How can an antibody grip a surface that mixes exposed hydrophobic side chains with polar groups and bare backbone? This site on a NIPSNAP domain-containing protein from Pseudomonadota poses that problem across a helix, a loop and neighbouring strands.

Target: MIVEMRTYSLTPGSVSKWLRLYEEKGFPVHKEILGNLIGYFHTEIGDVNEVIHMWGYESFEDRQQRRAQLAKHADWQAFLADALPILQTQQIKILSCATFSPIR

Starting antibody Fv: VH: EVKLQQSGAELVKPGASVKLSCTASGFTITDFFIHWVKQRPGQGLEWIGRILLSKGDLKYDPKFQGKATITVDMYSNIAYLRLTSLTSEDTAVYYCGRYGGSVKKSLWGAGTTVTVSS VL: DIELTQSPSSVPVTLGESVSISCRSSTSLVGFFGIAQIYWFLQRPGQSPQLLIYYTLFRASGVSDRFSGSGSGTDFTLRISRVEAGDFGVYYCLQGSDSPSTFGSGTKLEIK

In silico complex, binder last:
Amino acid sequence: MIVEMRTYSLTPGSVSKWLRLYEEKGFPVHKEILGNLIGYFHTEIGDVNEVIHMWGYESFEDRQQRRAQLAKHADWQAFLADALPILQTQQIKILSCATFSPIR
Amino acid sequence: EVKLQQSGAELVKPGASVKLSCTASGFTITDFFIHWVKQRPGQGLEWIGRILLSKGDLKYDPKFQGKATITVDMYSNIAYLRLTSLTSEDTAVYYCGRYGGSVKKSLWGAGTTVTVSS
Amino acid sequence: DIELTQSPSSVPVTLGESVSISCRSSTSLVGFFGIAQIYWFLQRPGQSPQLLIYYTLFRASGVSDRFSGSGSGTDFTLRISRVEAGDFGVYYCLQGSDSPSTFGSGTKLEIK
Repeated sequence: MIVEMRTYSLTPGSVSKWLRLYEEKGFPVHKEILGNLIGYFHTEIGDVNEVIHMWGYESFEDRQQRRAQLAKHADWQAFLADALPILQTQQIKILSCATFSPIR
Repeated sequence: EVKLQQSGAELVKPGASVKLSCTASGFTITDFFIHWVKQRPGQGLEWIGRILLSKGDLKYDPKFQGKATITVDMYSNIAYLRLTSLTSEDTAVYYCGRYGGSVKKSLWGAGTTVTVSS
Repeated sequence: DIELTQSPSSVPVTLGESVSISCRSSTSLVGFFGIAQIYWFLQRPGQSPQLLIYYTLFRASGVSDRFSGSGSGTDFTLRISRVEAGDFGVYYCLQGSDSPSTFGSGTKLEIK
């Protein structure tokens, strides 16, 4: 399994708005298509205008196929219409699991 | 009803300064991006700069650095554009507009005509 | 600064026809999820600008579905189907991806 970690910096003071918007409009289709949510977090101490979420995939090819399907989905595009104006930066890391990790 | 009301036309002499106002009604001006845009007679739109006071965002096009100053009075709910050292090149209509950020619809003032004449 | 070049500079159109307006960026505009921060505005004669499209693809609130936006990289398009009398004026693209924001050169849509 490979893990994608996505870190978003949001317009200051927008974390609560983002989380409500995502839960209502984004999460259902995101979860349906990607399938394996590892976790979805927001920073409590540090860069407080930040969300971090992680998804598991079987392979790079699996990730590519699922994200391509997501990009076409009307409900996902409807979410992006509201979400993109709030998003300031995006950092993506693709991780390999260590052999001792409980998630692998 | 949300509205941006701009101040009236200005006829000014070269070398003078002018301060244009943009009054917000129906929303708190400090919570939204307010943009200033210039349009010379018969010409296209030029972006001057923007302010989002509640987040400390203030940006200018470099060619307006030293020419234009954008401020907001949070108590009166007014955005200002100050233009200095006026020349004939400053003769234009100046618009204030609310767009970007979390808004999905633009809101614009009617524009203020500045005429620089000797 | 990012330069936006629009084409055509003007286009005569008959009511009910469809038209496409092009906006080309001097550099590739790469946004989140592959979506560039391109806005489209209409300025009708003697009026203030009106937002039609934000983030390349999305119609502003209250804008007719006759308007659609598309594009990526350096090439962006506004399509207007079934042109109506209220659609005549000058169309501007604007990029918000880099500071300073920059307007395109403008495209005048006029009655044929």

All structures and effects here come from prediction, and no binding has been measured. HC and LC mark the antibody's heavy and light chains, each numbered sequentially; residues without either label belong to the target. Each variant is compared with the parent sequence, the best design so far.

Problem: HC Gly101 in CDR-H3 grazes Pro85, while LC Phe58 in CDR-L2 covers helix residues Leu80, Ala81 and Leu84. How does HC G101N + LC F58D affect predicted binding?

Solution: Very negatively, with no reliable pose. Putting a charge against hydrophobic helix residues may be costly, though the replacements are not tested separately.

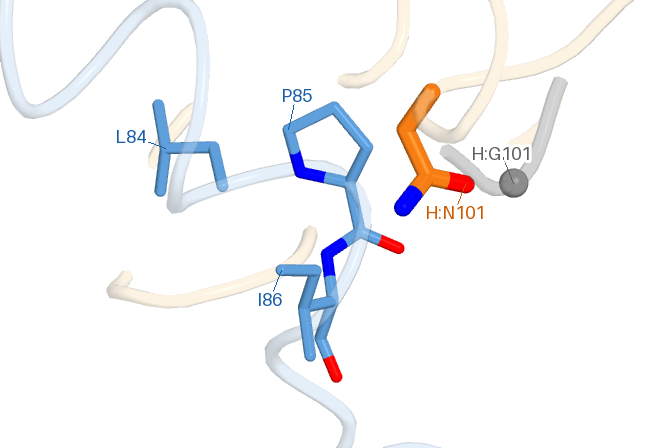
HC G101N near Leu84, Pro85 and Ile86, with old side chains gray, new ones orange and target residues blue. These views use one predicted model apiece and draw its polar contacts as dashes; only those that persist from model to model count as bonds in the text.

Problem: In CDR-L1, LC Phe32 lies along Leu87 through Gln90, and LC Phe33 touches Trp76, Leu80, Leu84 and Leu87. Framework LC Tyr54 contacts Pro85 and hydrogen-bonds to Ala81's backbone. Does LC F32L + F33N + Y54R bring stronger predicted binding?

Solution: No, it weakens sharply, and the pose becomes uncertain. Losing three aromatic rings probably strips away too much packing.

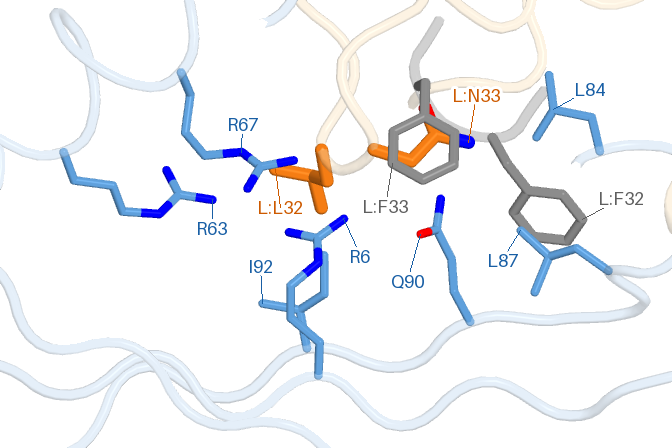
LC F32L + F33N near Leu84, Leu87 and Gln90.

Problem: HC Ser102 brushes Pro85 and Ile86, and LC Phe32 covers Leu87 through Gln90. Is HC S102Q + LC F32G predicted to strengthen binding?

Solution: Yes, and this becomes the parent sequence. HC Gln102 packs against Gln88, and LC Gly32's backbone hydrogen-bonds to Arg6. LC Phe33 reaches Gln90, while HC Asp31 gains Pro12 and Gln88. Removing the ring may let the loops settle differently, but either replacement could be responsible.

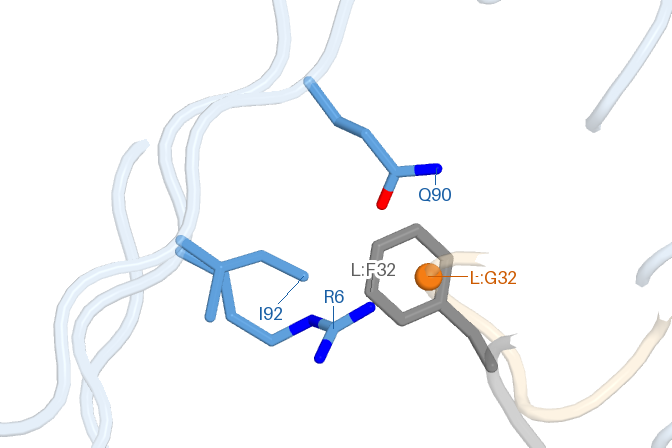
LC F32G near Arg6, Gln90 and Ile92.

Problem: HC Leu52 in CDR-H2 rests on Gln88, and LC Phe58 on Gln77, Leu80, Ala81 and Leu84. Could HC L52F + LC F58Q give a tighter modelled hold?

Solution: No, a far looser one, without a dependable pose. An amide probably suits the leucines poorly, and the new HC ring may add crowding.

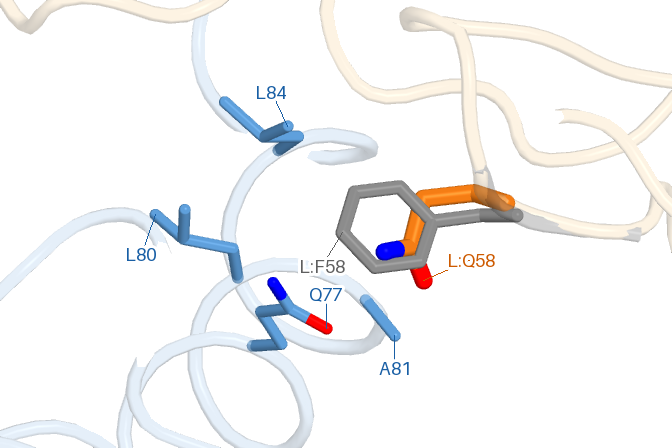
LC F58Q beside Gln77, Leu80, Ala81 and Leu84.

Problem: HC Gly101 skims Leu84 through Leu87, HC Gln102 meets Gln88, and LC Gly31 has no steady partner. Is predicted binding gained or reduced with HC G101K + Q102G + LC G31D?

Solution: Gained, so all three are carried forward. HC Lys101 takes over the packing on Gln88, HC Gly102 bonds backbone to backbone with Leu87, and LC Asp31 hydrogen-bonds to Gln90. HC Lys55 adds bonds to Ser9, Leu10 and Gln88. Glycine plausibly lets the main chains approach, although credit belongs to the whole set.

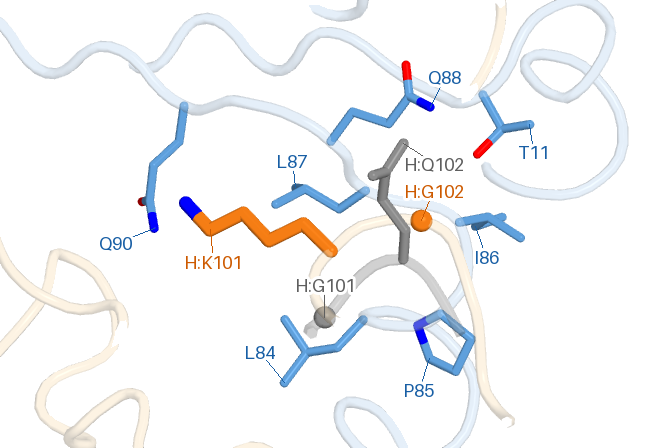
HC G101K + Q102G near Pro85, Leu87 and Gln88.

Problem: HC Lys55 bonds to Ser9, Leu10 and Gln88, HC Gly102 pairs with Leu87, and LC Tyr55 covers Leu84. Does HC K55T + G102Y + LC Y55I improve predicted binding over the parent sequence?

Solution: No, it declines steeply, and no convincing pose emerges. Threonine lacks lysine's reach, and tyrosine may obstruct the backbone pairing.

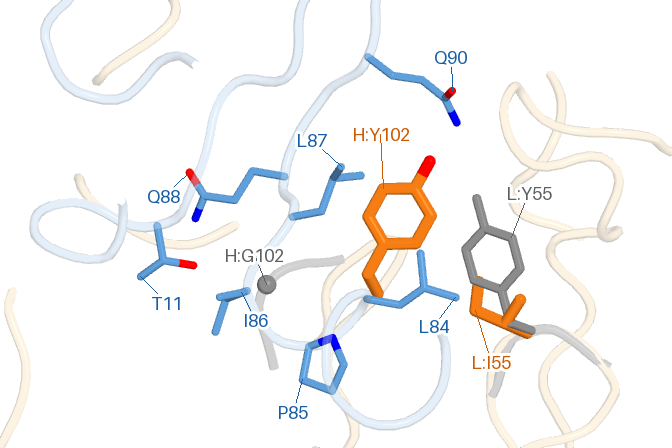
HC G102Y + LC Y55I near Leu84, Leu87 and Gln88.

Problem: HC Val103 makes a main-chain hydrogen bond with Pro85. What is the predicted impact of HC V103L?

Solution: Strongly negative. The leucine finds no steady contact, HC Phe32 leaves Thr11, and LC Tyr54 leaves Pro85, though LC Phe33 gains Trp76. Valine's branching next to the backbone may help shape CDR-H3.

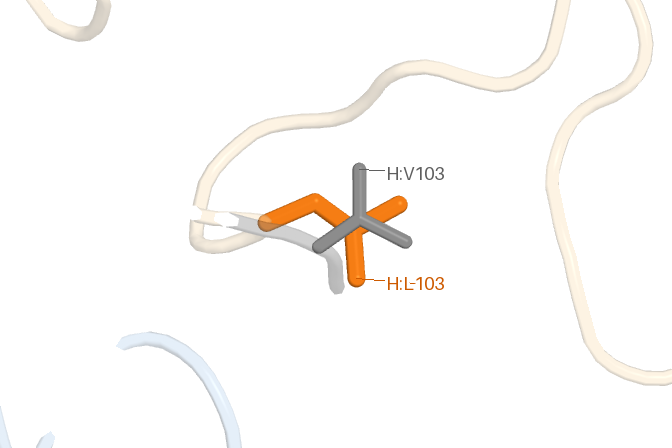
HC V103L, with no target residue close enough to draw.

Problem: HC Phe33 packs against Gln88, LC Gly32's backbone bonds to Arg6 and Arg67, and LC Ile35 grazes Ala71 and Leu80. Does HC F33Y + LC G32E + I35Q yield stronger modelled binding?

Solution: No, much weaker. LC Glu32 gains Gln90 and Ile92 but loses Arg6, and the other new residues only brush the target. HC Lys55 loses its bonds to Leu10 and Gln88, suggesting that local gains disturb the wider fit.

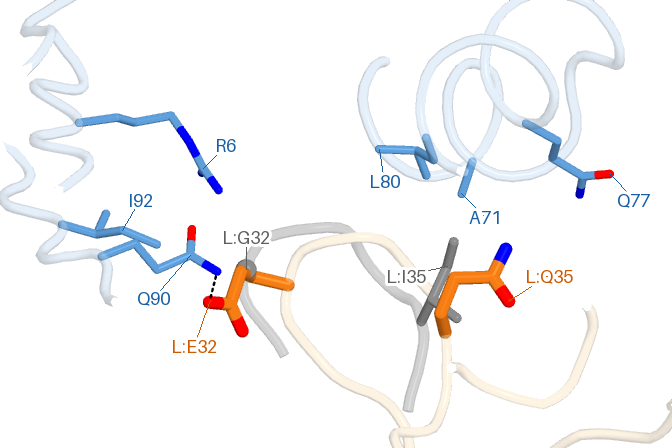
LC G32E + I35Q near Arg6, Leu80, Gln90 and Ile92.

Problem: HC Lys55 hydrogen-bonds to Ser9, Gln88 and Leu10's backbone. Is HC K55R expected to strengthen binding?

Solution: No, it stays about the same, and lysine is retained. Arginine packs on Ser9 and keeps the Leu10 bond, but trades the other two bonds for a salt bridge with Asp47, apparently an even exchange.

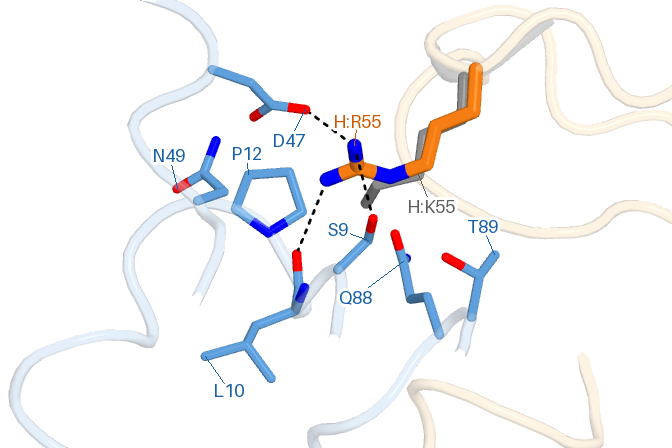
HC K55R near Ser9, Leu10, Asp47 and Gln88.

Problem: LC Gly32 reaches Arg6 and Arg67 through its backbone. Could LC G32I tighten the predicted hold?

Solution: No, the hold is similar, and glycine stays. Isoleucine keeps the Arg6 bond and packs against Arg6, Gln90 and Ile92. Losing the Arg67 bond and LC Phe33's contact with Gln90 may offset that gain.

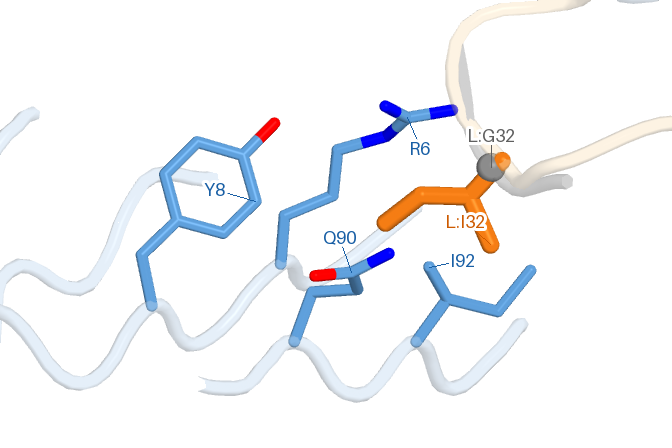
LC G32I near Arg6, Gln90 and Ile92.

Problem: HC Asp31 touches Pro12 and bonds through its backbone to Gln88, while HC Val103 pairs with Pro85. Is modelled binding gained or reduced with HC D31K + V103A?

Solution: Reduced. Both positions keep their contacts, yet HC Lys55 loses its Leu10 and Gln88 bonds. Charge reversal or a looser CDR-H3 might be responsible; the contacts cannot say which.

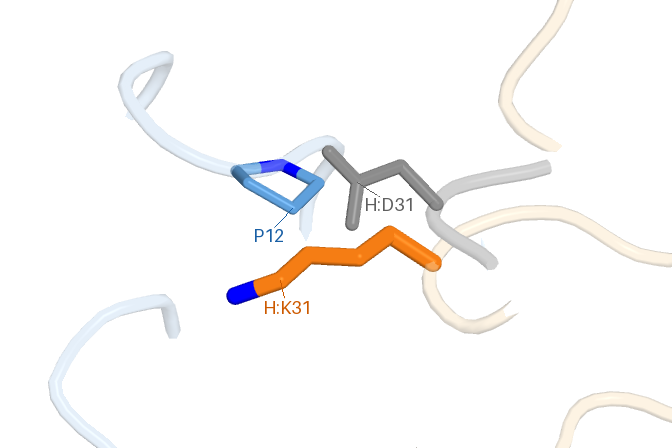
HC D31K beside Pro12.

Problem: LC Leu57 in CDR-L2 makes only glancing contact with Gln77. Does LC L57D improve on the parent sequence's predicted binding?

Solution: No, it falls far below. Aspartate has no steady partner, and although LC Ile35 gains Leu80, HC Lys104 loses its salt bridge with Asp82 and HC Lys55 loses two bonds. Such distant effects have no clear local explanation.

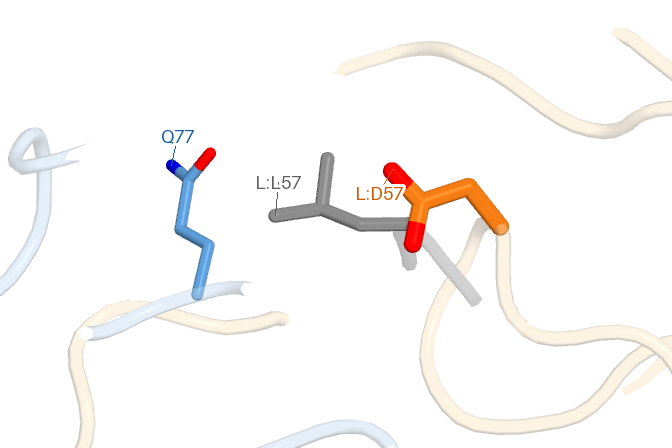
LC L57D beside Gln77.

Problem: HC Gly102 pairs with Leu87's backbone, and LC Phe58 covers the helix from Gln77 to Leu84. How does HC G102W + LC F58M affect computed binding?

Solution: Very negatively, leaving no trustworthy pose. Tryptophan may crowd the pairing, and flexible methionine may substitute poorly for a flat ring.

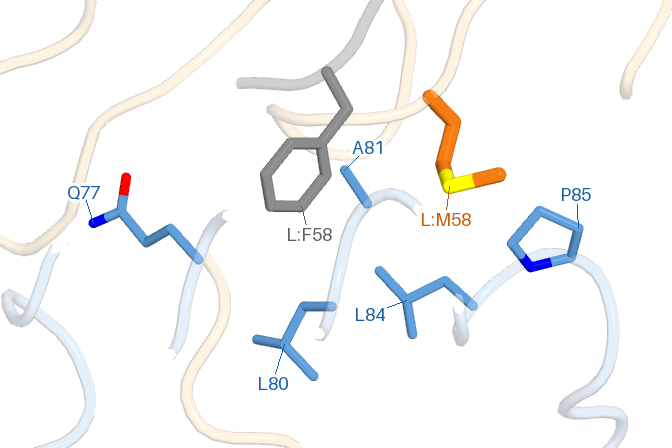
LC F58M near Gln77, Leu80, Ala81 and Leu84.

Problem: HC Lys55 links Ser9, Leu10 and Gln88, and HC Val103 bonds to Pro85. Does HC K55Y + V103Y bring stronger predicted binding?

Solution: No, it weakens. HC Tyr55 engages only Gln88, and HC Tyr103 has no steady contact. CDR-H1 also lets go of Thr11, Pro12 and Gln88, suggesting that the heavy chain shifts.

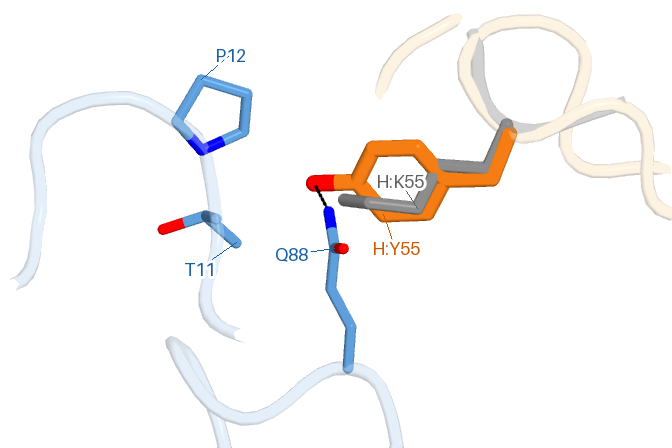
HC K55Y near Thr11, Pro12 and Gln88.

Problem: LC Phe58 spans Gln77, Leu80, Ala81 and Leu84. Is LC F58L predicted to strengthen binding?

Solution: No, binding gets weaker. Leucine reaches only Ala81, while the Asp82 salt bridge and the bonds to the Ala81 and Leu10 backbones disappear. This lone replacement suggests that the ring's breadth matters as well as its hydrophobicity.

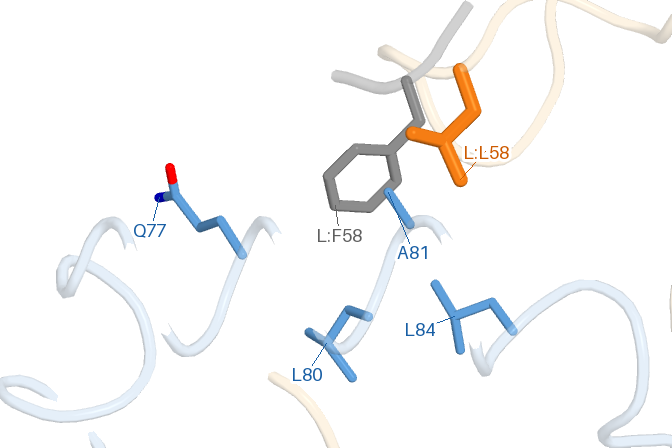
LC F58L beside Gln77, Leu80, Ala81 and Leu84.

Problem: HC Asp31 contacts Pro12 and Gln88, while LC Phe33 nests among Tyr8, Leu80, Leu84, Leu87 and Gln90. Could HC D31M + LC F33L give a tighter modelled hold?

Solution: No, a looser one. HC Met31 preserves its contacts, but LC Leu33 keeps only Gln90, and HC Lys55 drops two bonds. An underfilled hydrophobic patch is a plausible cause, though it is not isolated here.

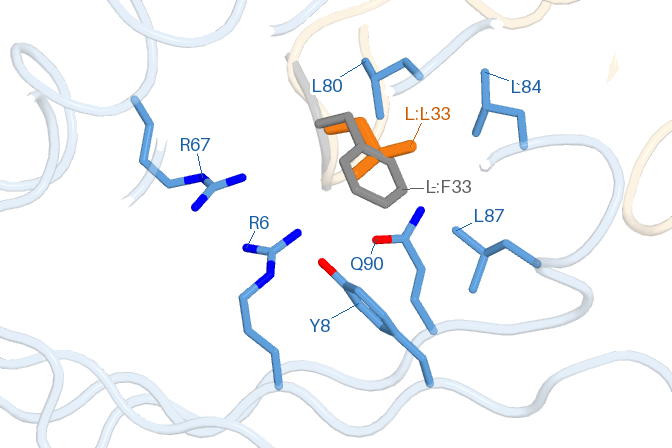
LC F33L near Tyr8, Leu80, Leu84, Leu87 and Gln90.

Problem: LC Gln37 in CDR-L1 has no steady target contact. Is predicted binding gained or reduced with LC Q37E?

Solution: Gained, and the replacement is kept. Glutamate has no steady partner either, so contacts do not explain the gain; an indirect electrostatic effect is possible.

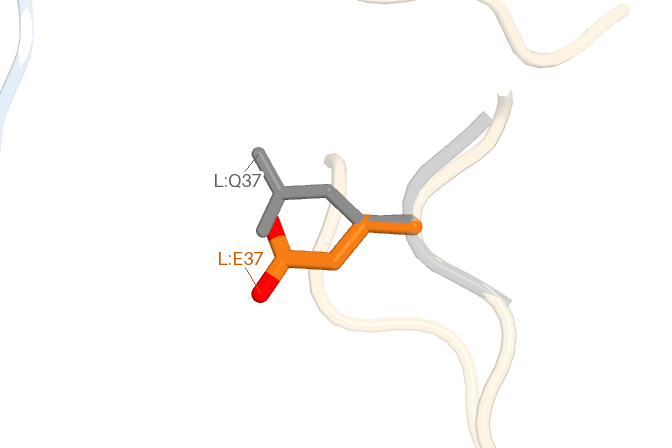
LC Q37E, with no target residue close enough to draw.

That variant is the best overall. Carrying HC G101K + S102G + LC G31D + F32G + Q37E, it has a confidently modelled interface and is predicted to bind far better than the start.

Final design: VH: EVKLQQSGAELVKPGASVKLSCTASGFTITDFFIHWVKQRPGQGLEWIGRILLSKGDLKYDPKFQGKATITVDMYSNIAYLRLTSLTSEDTAVYYCGRYGKGVKKSLWGAGTTVTVSS VL: DIELTQSPSSVPVTLGESVSISCRSSTSLVDGFGIAEIYWFLQRPGQSPQLLIYYTLFRASGVSDRFSGSGSGTDFTLRISRVEAGDFGVYYCLQGSDSPSTFGSGTKLEIK

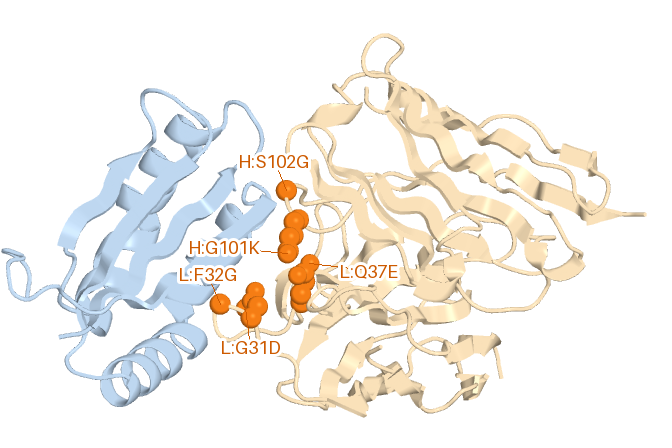
The whole final complex, with the target pale blue, the binder pale orange and side chains that differ from the start as orange spheres.

What does this target want? The predictions favor broad aromatic cover for Leu80, Leu84 and their neighbours, supplied by LC Phe33, Tyr55 and Phe58, with LC Tyr54 at Ala81 and Pro85. They favor backbone pairing with Leu87 and Pro85 through HC Gly102 and Val103, flanked by HC Lys101 on Gln88 and HC Lys104 on Asp82. CDR-H1 covers Thr11, Pro12 and Gln88.

Near Ser9 and Leu10, a long basic side chain suits HC position 55, whether lysine or arginine. LC position 32 accepts glycine or isoleucine, both bonding to Arg6 through the backbone, and glutamate is preferred to glutamine at LC 37. The predictions argue against replacing LC Phe58 or HC Val103, and against aspartate at LC 57. On evidence from combined replacements only, they also discourage shrinking LC Phe33 or placing a bulky ring at HC 102.